# Substitutions in a minibinder against a DUF5082 domain protein

The target was a DUF5082 domain-containing protein from Shouchella clausii.

Target sequence: MYFWYKMVKIIAISSIHTKKTQKELKGMLQSVIQTKIRRTERQIVRLMDRLAEEKAHHIQIKESGGKVTEHGGWDIGYIEGRLFVLQDQLDDLKEIARLSET

Starting binder sequence: MSIIDAINESIDIVEYLMSVIEYIIKQNPNLSDEDYKWFFEIYFFLDDREDYLKKKRRFARLFR

In silico complex, binder last:
């Protein structure tokens, strides 16, 4: 009697735990995906702000009679190139999120 | 180099997500066929994106 009760209780607890884990595991993956999306979105916003600052600095140099160096133009191009890569990353993450909802 | 670093970060994210799925499957051998299919579809998409990103990195290295 006591051993049978213990075995039935162990099996029942294990089964219940496994069921919660399956639902929790899908939710965990979805949460990790959303965390990466939010991080990527923040990176894009920060780089867009930095790009606006670099463009404004570039305009300020021109209006003050300074010369824009080739290096200054490459800084803008560098930020734009990185934004392109981050936008592509964000698109991939959003597609993964969509797949996780089906 | 900075563009290549951004591509490397994208690859790292993809590989991390793949490792999460691998860990989940390894730790849960009794997943239903439907759950396995759900994880494998996401894993397969990630694998294809990893290949794409590695090709993109190769081209970026050639033309830097």
């Amino acid at each position: 009697m006591y051993f049978w009760y213990k075995m039935v209780k162990i099996i029942a607890i294990s089964s219940i735990h496994t069921k919660k884990t399956q639902k929790e595991l899908k939710g965990m993956l979805q949460s990790v995906i959303q965390t990466k999306i939010r991080r990527t979105e923040r990176q894009i916003v920060r780089l867009m702000d930095r790009l606006a600052e670099e463009k404004a600095h570039h305009i300020q140099i021109k209006e003050s009679g300074g010369k824009v160096t080739e290096h200054g133009g490459w800084d803008i191009g560098y930020i734009e190139g990185r934004l392109f890569v981050l936008q592509d990353q964000l698109d991939d993450l959003k597609e993964i999120a969509r797949l996780s909802e089906t | 180099m900075s563009i290549i670093d951004a591509i490397n970060e994208s690859i790292d994210i993809v590989e991390y997500l793949m490792s999460v799925i691998e860990y989940i499957i390894k730790q849960n051998p009794n997943l239903s066929d439907e759950d396995y299919k759900w994880f494998f579809e996401i894993y397969f998409f990630l694998d294809d994106r990893e290949d794409y990103l590695k090709k993109k990195r190769r081209f970026a290295r050639l033309f830097r």

Every structure and binding outcome described here came from computation, with no experimental measurement behind it.

## D35→W

In this binder, D35→W reduced predicted binding. The aspartate, on the binder's second helix, had rested against the target's K26 and formed a salt bridge with it. Tryptophan hydrogen-bonded to the target's Q22 and lay across Q22, K23 and K26, but the broader contact apparently did not repay the lost charge pair.

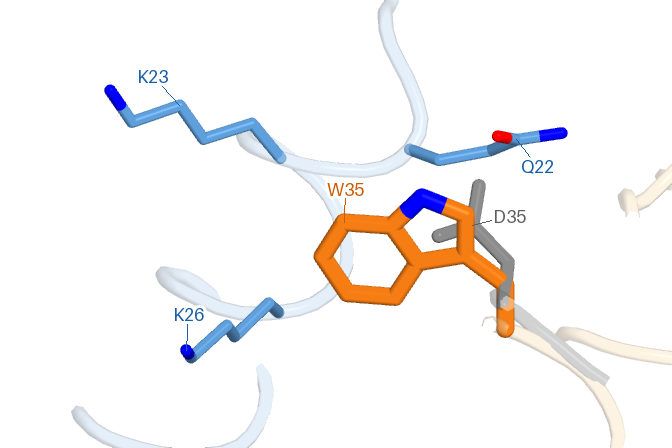
D35→W beside the target's Q22, K23 and K26, with the old side chain in gray, the new one in orange and target residues in blue. Dashes in these pictures mark polar contacts in a single prediction; the text goes by what most predictions agree on, which may be fewer bonds.

## I42→W

The outcome of I42→W was a severe destabilization of the modelled complex. The isoleucine, further along the second helix, had sat against the target's S100. With tryptophan there, the candidate could not be placed reliably on the target, so the likely explanation, too large a ring for the space, remained an inference.

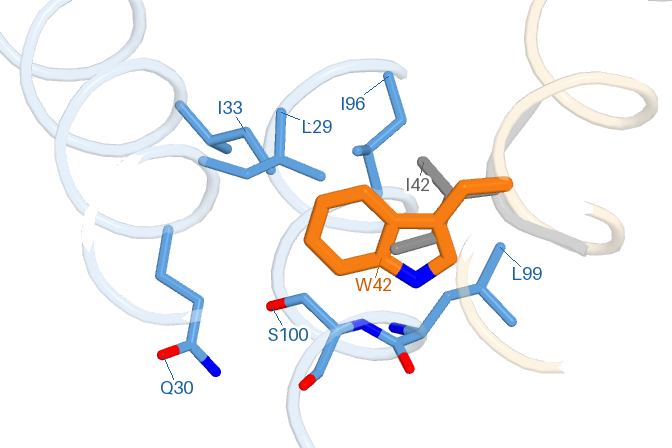
I42→W laid onto the parent's pose, with the target's L29, Q30, I33, I96, L99 and S100.

## S10→D

Given S10→D, the expected binding was greatly diminished. This serine in the first helix had nestled against the target's Q89 and hydrogen-bonded to it, whereas the aspartate candidate found no convincing binding position. A larger, charged group may have been hard to accommodate where a small hydroxyl had fitted, particularly near the target's acidic D92.

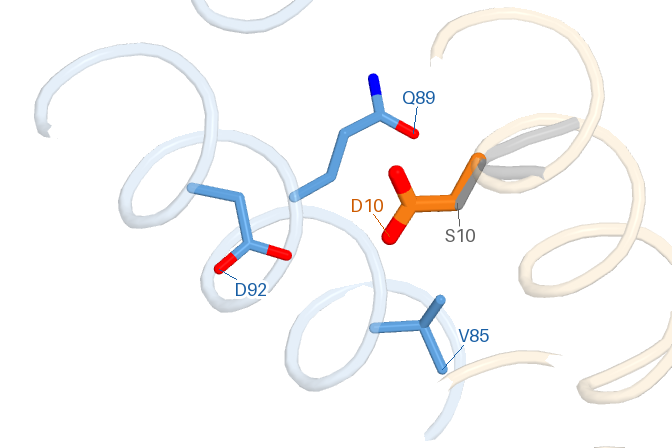
S10→D superimposed on the parent's pose, near the target's V85, Q89 and D92.

## F45→L

For F45→L, the computed consequence was a loss in complex formation. From the second helix, the phenylalanine ring had covered the target's E95, I96 and L99, while leucine only grazed L99. Being hydrophobic was evidently not enough here, and the patch seemed to need the reach and flat face of the ring.

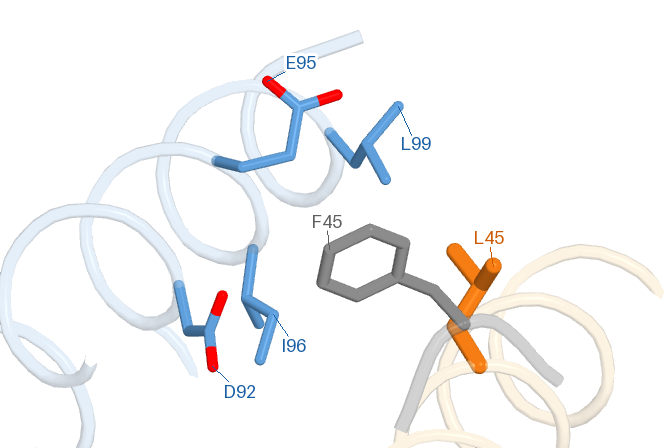
F45→L with the target's D92, E95, I96 and L99.

## L46→R

L46→R was flagged for a large possible loss of affinity. The leucine had made a nonpolar contact from the second helix to the target's I96, and with arginine no dependable arrangement of the complex emerged. Pressing a long, charged side chain against a hydrophobic surface probably cost too much, since its charge would give up water with little in return.

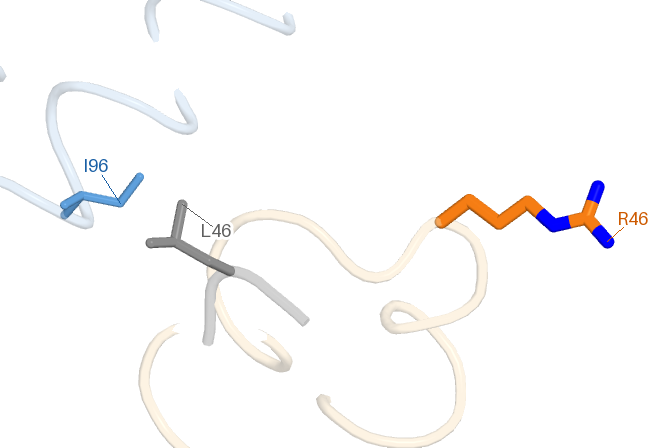
L46→R placed on the parent's pose, next to the target's I96.

## K56→E

With K56→E, the complex was predicted to form less readily. The lysine, toward the far end of the second helix, had made a salt bridge with the target's D88. Glutamate kept no lasting contact with the target, as one might expect when an attractive pair becomes a pair of negative charges.

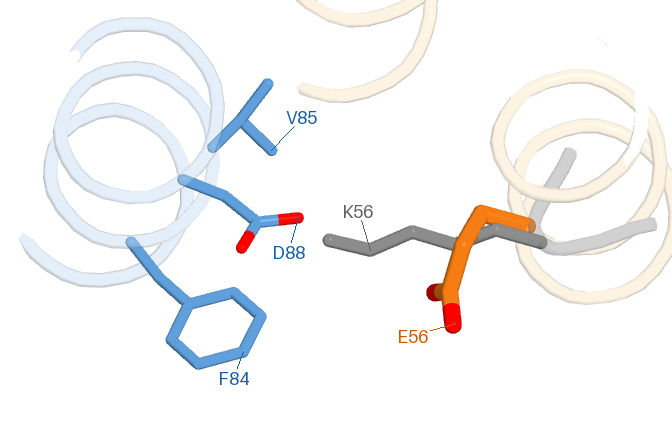
K56→E alongside the target's F84, V85 and D88.

## E9→D

In this binder, E9→D did not appreciably alter predicted binding. The glutamate in the first helix had only brushed the target's Q43 and Q89, and aspartate just brushed Q89. Shortening the side chain while keeping its charge presumably disturbed little, and the parent sequence was retained.

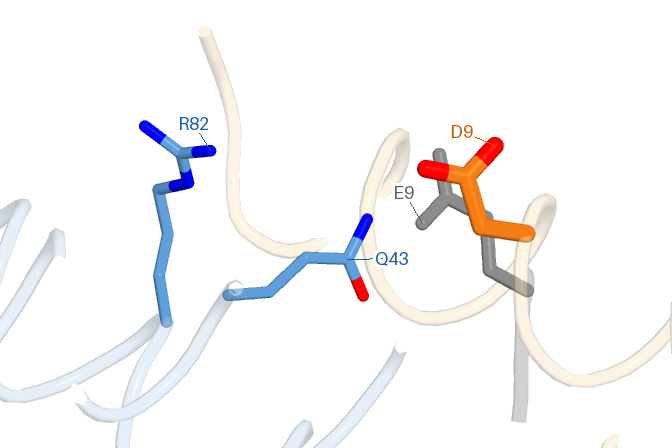
E9→D near the target's Q43 and R82.

## N28→L

N28→L left the modelled complex about as stable as before. The asparagine, in the loop between the binder's helices, had leaned on the target's L25. Leucine kept that contact and also reached the target's Q22, but extra nonpolar surface at this edge of the interface seemed to be worth little, and the substitution was not kept.

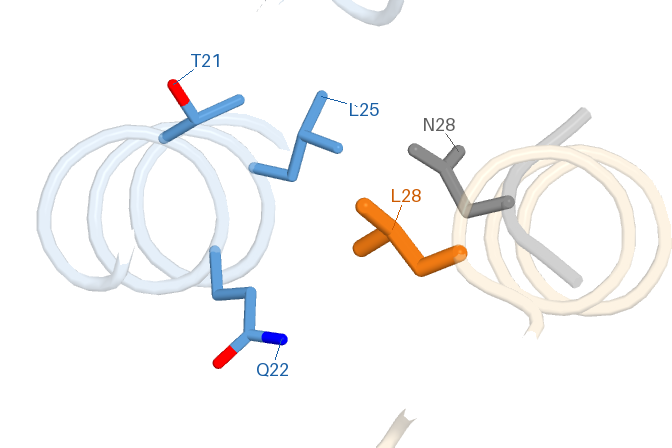
N28→L with the target's T21, Q22 and L25.

## F39→V

Given F39→V, the model expected weaker binding. The phenylalanine had reached from the second helix to the target's L25, K26 and L29, and valine held on to none of them. Elsewhere, the binder's W38 gained a hydrogen bond to the backbone of the target's L99, and the binder's I42 met that same leucine. These additions apparently could not make up for uncovering the patch beneath the ring.

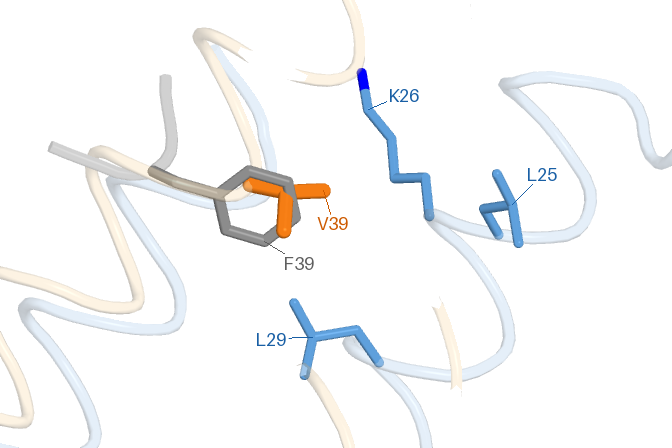
F39→V facing the target's L25, K26 and L29.

## W38→V

W38→V came out as a loss for predicted complex formation. This second-helix tryptophan had spanned the target's K26, L29 and S100, with a hydrogen bond to the S100 backbone. Valine, short and unable to form such a bond through its side chain, made only glancing contact with the target's K26, L99, S100 and T102.

The effects spread along the binder. Its N30 backbone gained a hydrogen bond to the target's Q22, and its I42 settled against the target's I96 and L99. However, the binder's S10 no longer packed against the target's Q89, and the salt bridges from its D35 and K56 were lost. Removing the ring may have shifted how the whole binder sat.

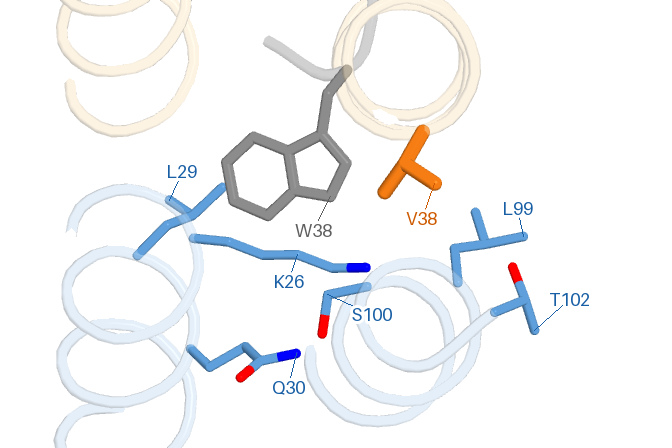
W38→V among the target's K26, L29, Q30, L99, S100 and T102.

## E9→I

E9→I raised the prospect of a large drop in computed affinity. Glutamate had been in only faint contact with the target's Q43 and Q89, and isoleucine still skimmed Q89, so the contacts did not explain the result. Since aspartate had been tolerated, this position may have needed a polar side chain, or may have been ill suited to one branched next to the backbone.

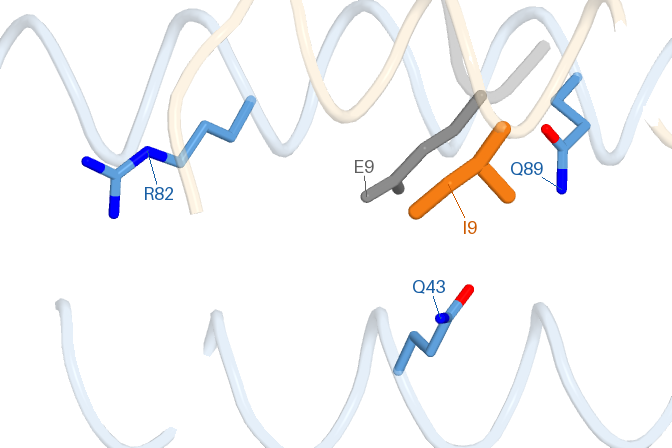
E9→I beside the target's Q43, R82 and Q89.

## W38→Y

After W38→Y, the complex was predicted to form more readily. Tyrosine gave up the tryptophan's contact with the target's L29 but still lay against K26 and S100 and still hydrogen-bonded to the S100 backbone. The binder's I42 also gained contact with the target's L99, although that had happened in the weaker valine candidates too and could hardly be the whole reason.

Unlike valine, tyrosine preserved both an aromatic face and a hydrogen-bond donor, and its slimmer ring may have fitted better than the indole. This candidate became the parent sequence.

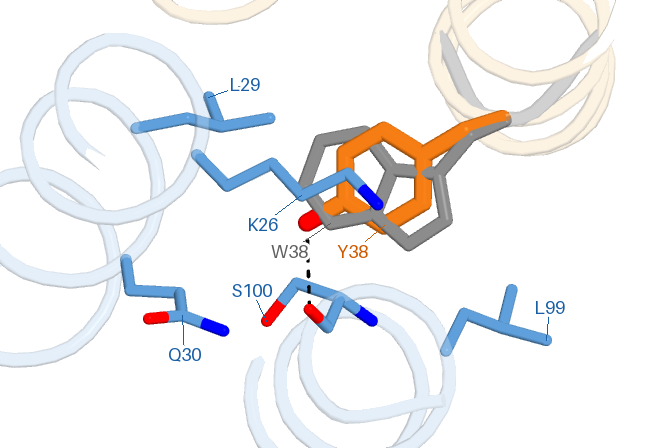
W38→Y with the earlier binder laid onto the new pose, showing the target's K26, L29, Q30, L99 and S100.

## E9→Q

In the new parent sequence, E9→Q made no real difference to predicted binding. Glutamine turned the glutamate's tenuous contacts into a hydrogen bond with the target's Q43, without evident benefit, and it was not carried forward. With aspartate and glutamine tolerated and isoleucine not, polarity seemed to matter more here than charge.

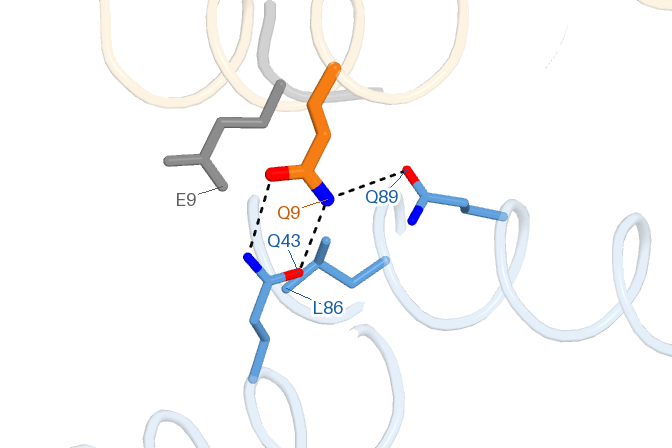
E9→Q with the target's Q43, L86 and Q89.

## L17→I

L17→I stabilized the modelled complex. The leucine in the first helix had rested on the target's V32, whereas isoleucine met the target's I96. The binder's I42 also came against I96, and its E9 formed a salt bridge with the target's R82.

The two side chains are equal in size and similarly hydrophobic, so the gain probably came from shape, with the different branching letting the binder close more snugly around I96. The candidate, now carrying W38→Y + L17→I, became the parent sequence.

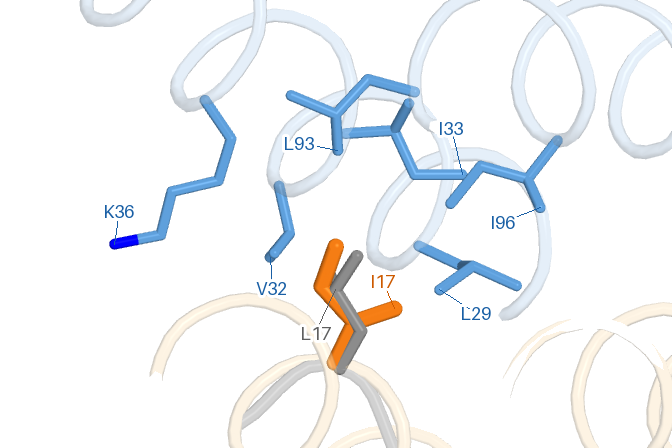
L17→I amid the target's L29, V32, I33, K36, L93 and I96.

## E41→R

Given E41→R, the expected binding was essentially unaltered. The glutamate on the second helix had scarcely reached the target's L99. Arginine lay along that leucine and hydrogen-bonded both to its backbone and to the target's T102. Such bonds at the end of the target chain probably competed with water and cost the long side chain its freedom, leaving little net return. The parent sequence stayed as it was.

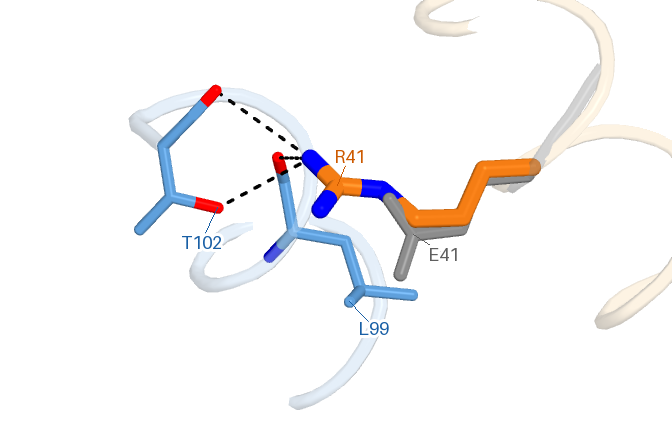
E41→R next to the target's L99 and T102.

## Y38→E

For Y38→E, the predicted consequence was a heavy loss in complex formation. Glutamate formed a salt bridge with the target's K26 and a hydrogen bond with Q22, but it abandoned the tyrosine's packing on K26 and S100 and its bond to the S100 backbone. The binder's F39 also lost touch with K26, while its E41 moved against the target's L99.

Together with the valine result, this suggested that position 38 needed a ring able to bridge the target's K26 and S100. A well-matched charge on one side was apparently no replacement.

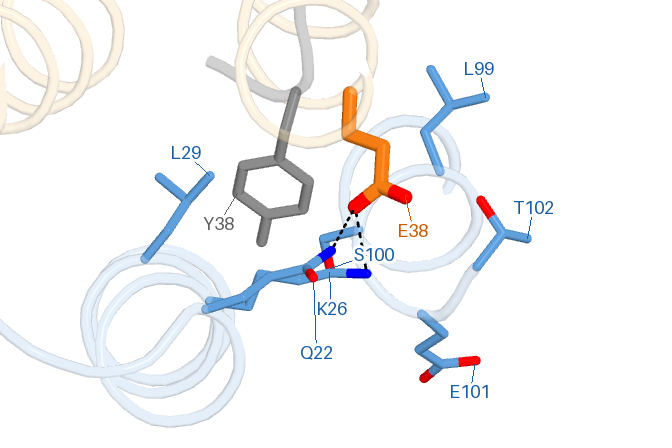
Y38→E surrounded by the target's Q22, K26, L29, L99, S100, E101 and T102.

## A6→D

A6→D registered as roughly neutral for predicted affinity. The alanine in the first helix had touched the target's V85, and aspartate kept that contact while packing against the target's R82 and forming a salt bridge with it. The binder's E9 meanwhile lost its own bridge to R82 and turned to the target's R39 and Q43, making a salt bridge and a hydrogen bond respectively. The polar partners seemed mostly to have been reshuffled, and the substitution was not kept.

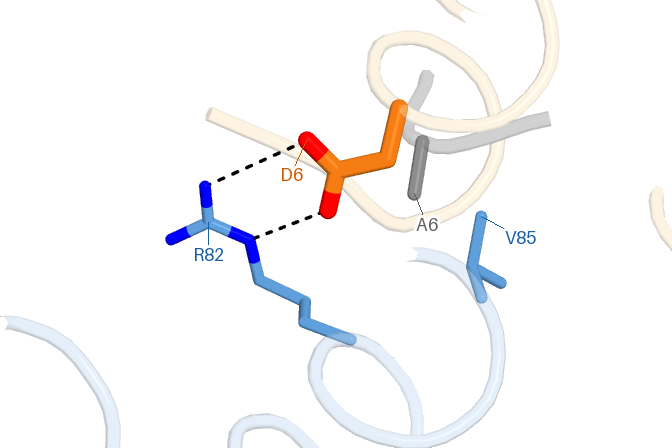
A6→D with the target's R82 and V85.

## The final binder

The best design carried W38→Y + L17→I. It was predicted to bind far better than the starting binder, and its interface was modelled with confidence.

Final binder sequence: MSIIDAINESIDIVEYIMSVIEYIIKQNPNLSDEDYKYFFEIYFFLDDREDYLKKKRRFARLFR

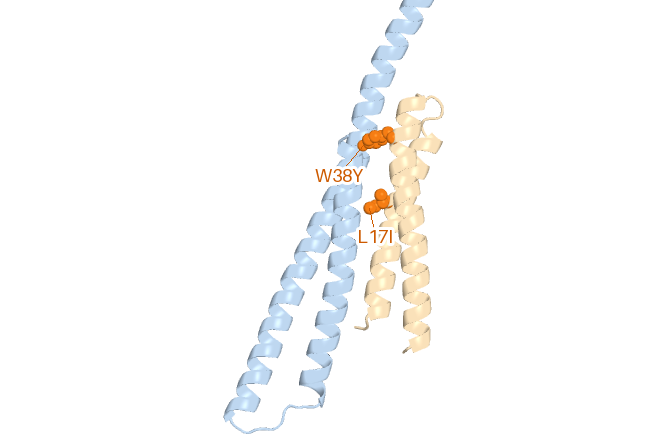
The whole final complex, with the target in pale blue, the binder in pale orange and the side chains that differ from the start as orange spheres.

## What this target wanted from a binder

The predictions favored a closely fitted hydrophobic core, with aromatic rings on the binder's second helix. The binder's F39 covered the target's L25, K26 and L29, and its F45 covered E95, I96 and L99. Binder position 38 did best with tyrosine, which spanned the target's K26 and S100 and hydrogen-bonded to the S100 backbone. Around the target's I96, the preference was for medium-sized aliphatic side chains, namely the binder's I17, I42 and L46.

Along the first helix, the models favored the small, neutral S10 against the target's Q89 and a polar residue at binder position 9. They also favored keeping the binder's D35 opposite the target's K26, and lysine over glutamate at binder position 56 near the target's D88, although that salt bridge was absent from the final model. The binder's R49 paired with the target's D92 in both the starting and final models but was never varied.

The substitutions to avoid, by these predictions, were replacing the rings with smaller aliphatic residues, crowding binder position 42, putting charge at 10, 38 or 46, and placing isoleucine at 9. Extra contacts around the rim, at 6, 9, 28 and 41, brought no clear computed benefit. The predicted gains came from conservative changes of shape in residues already packed against the target.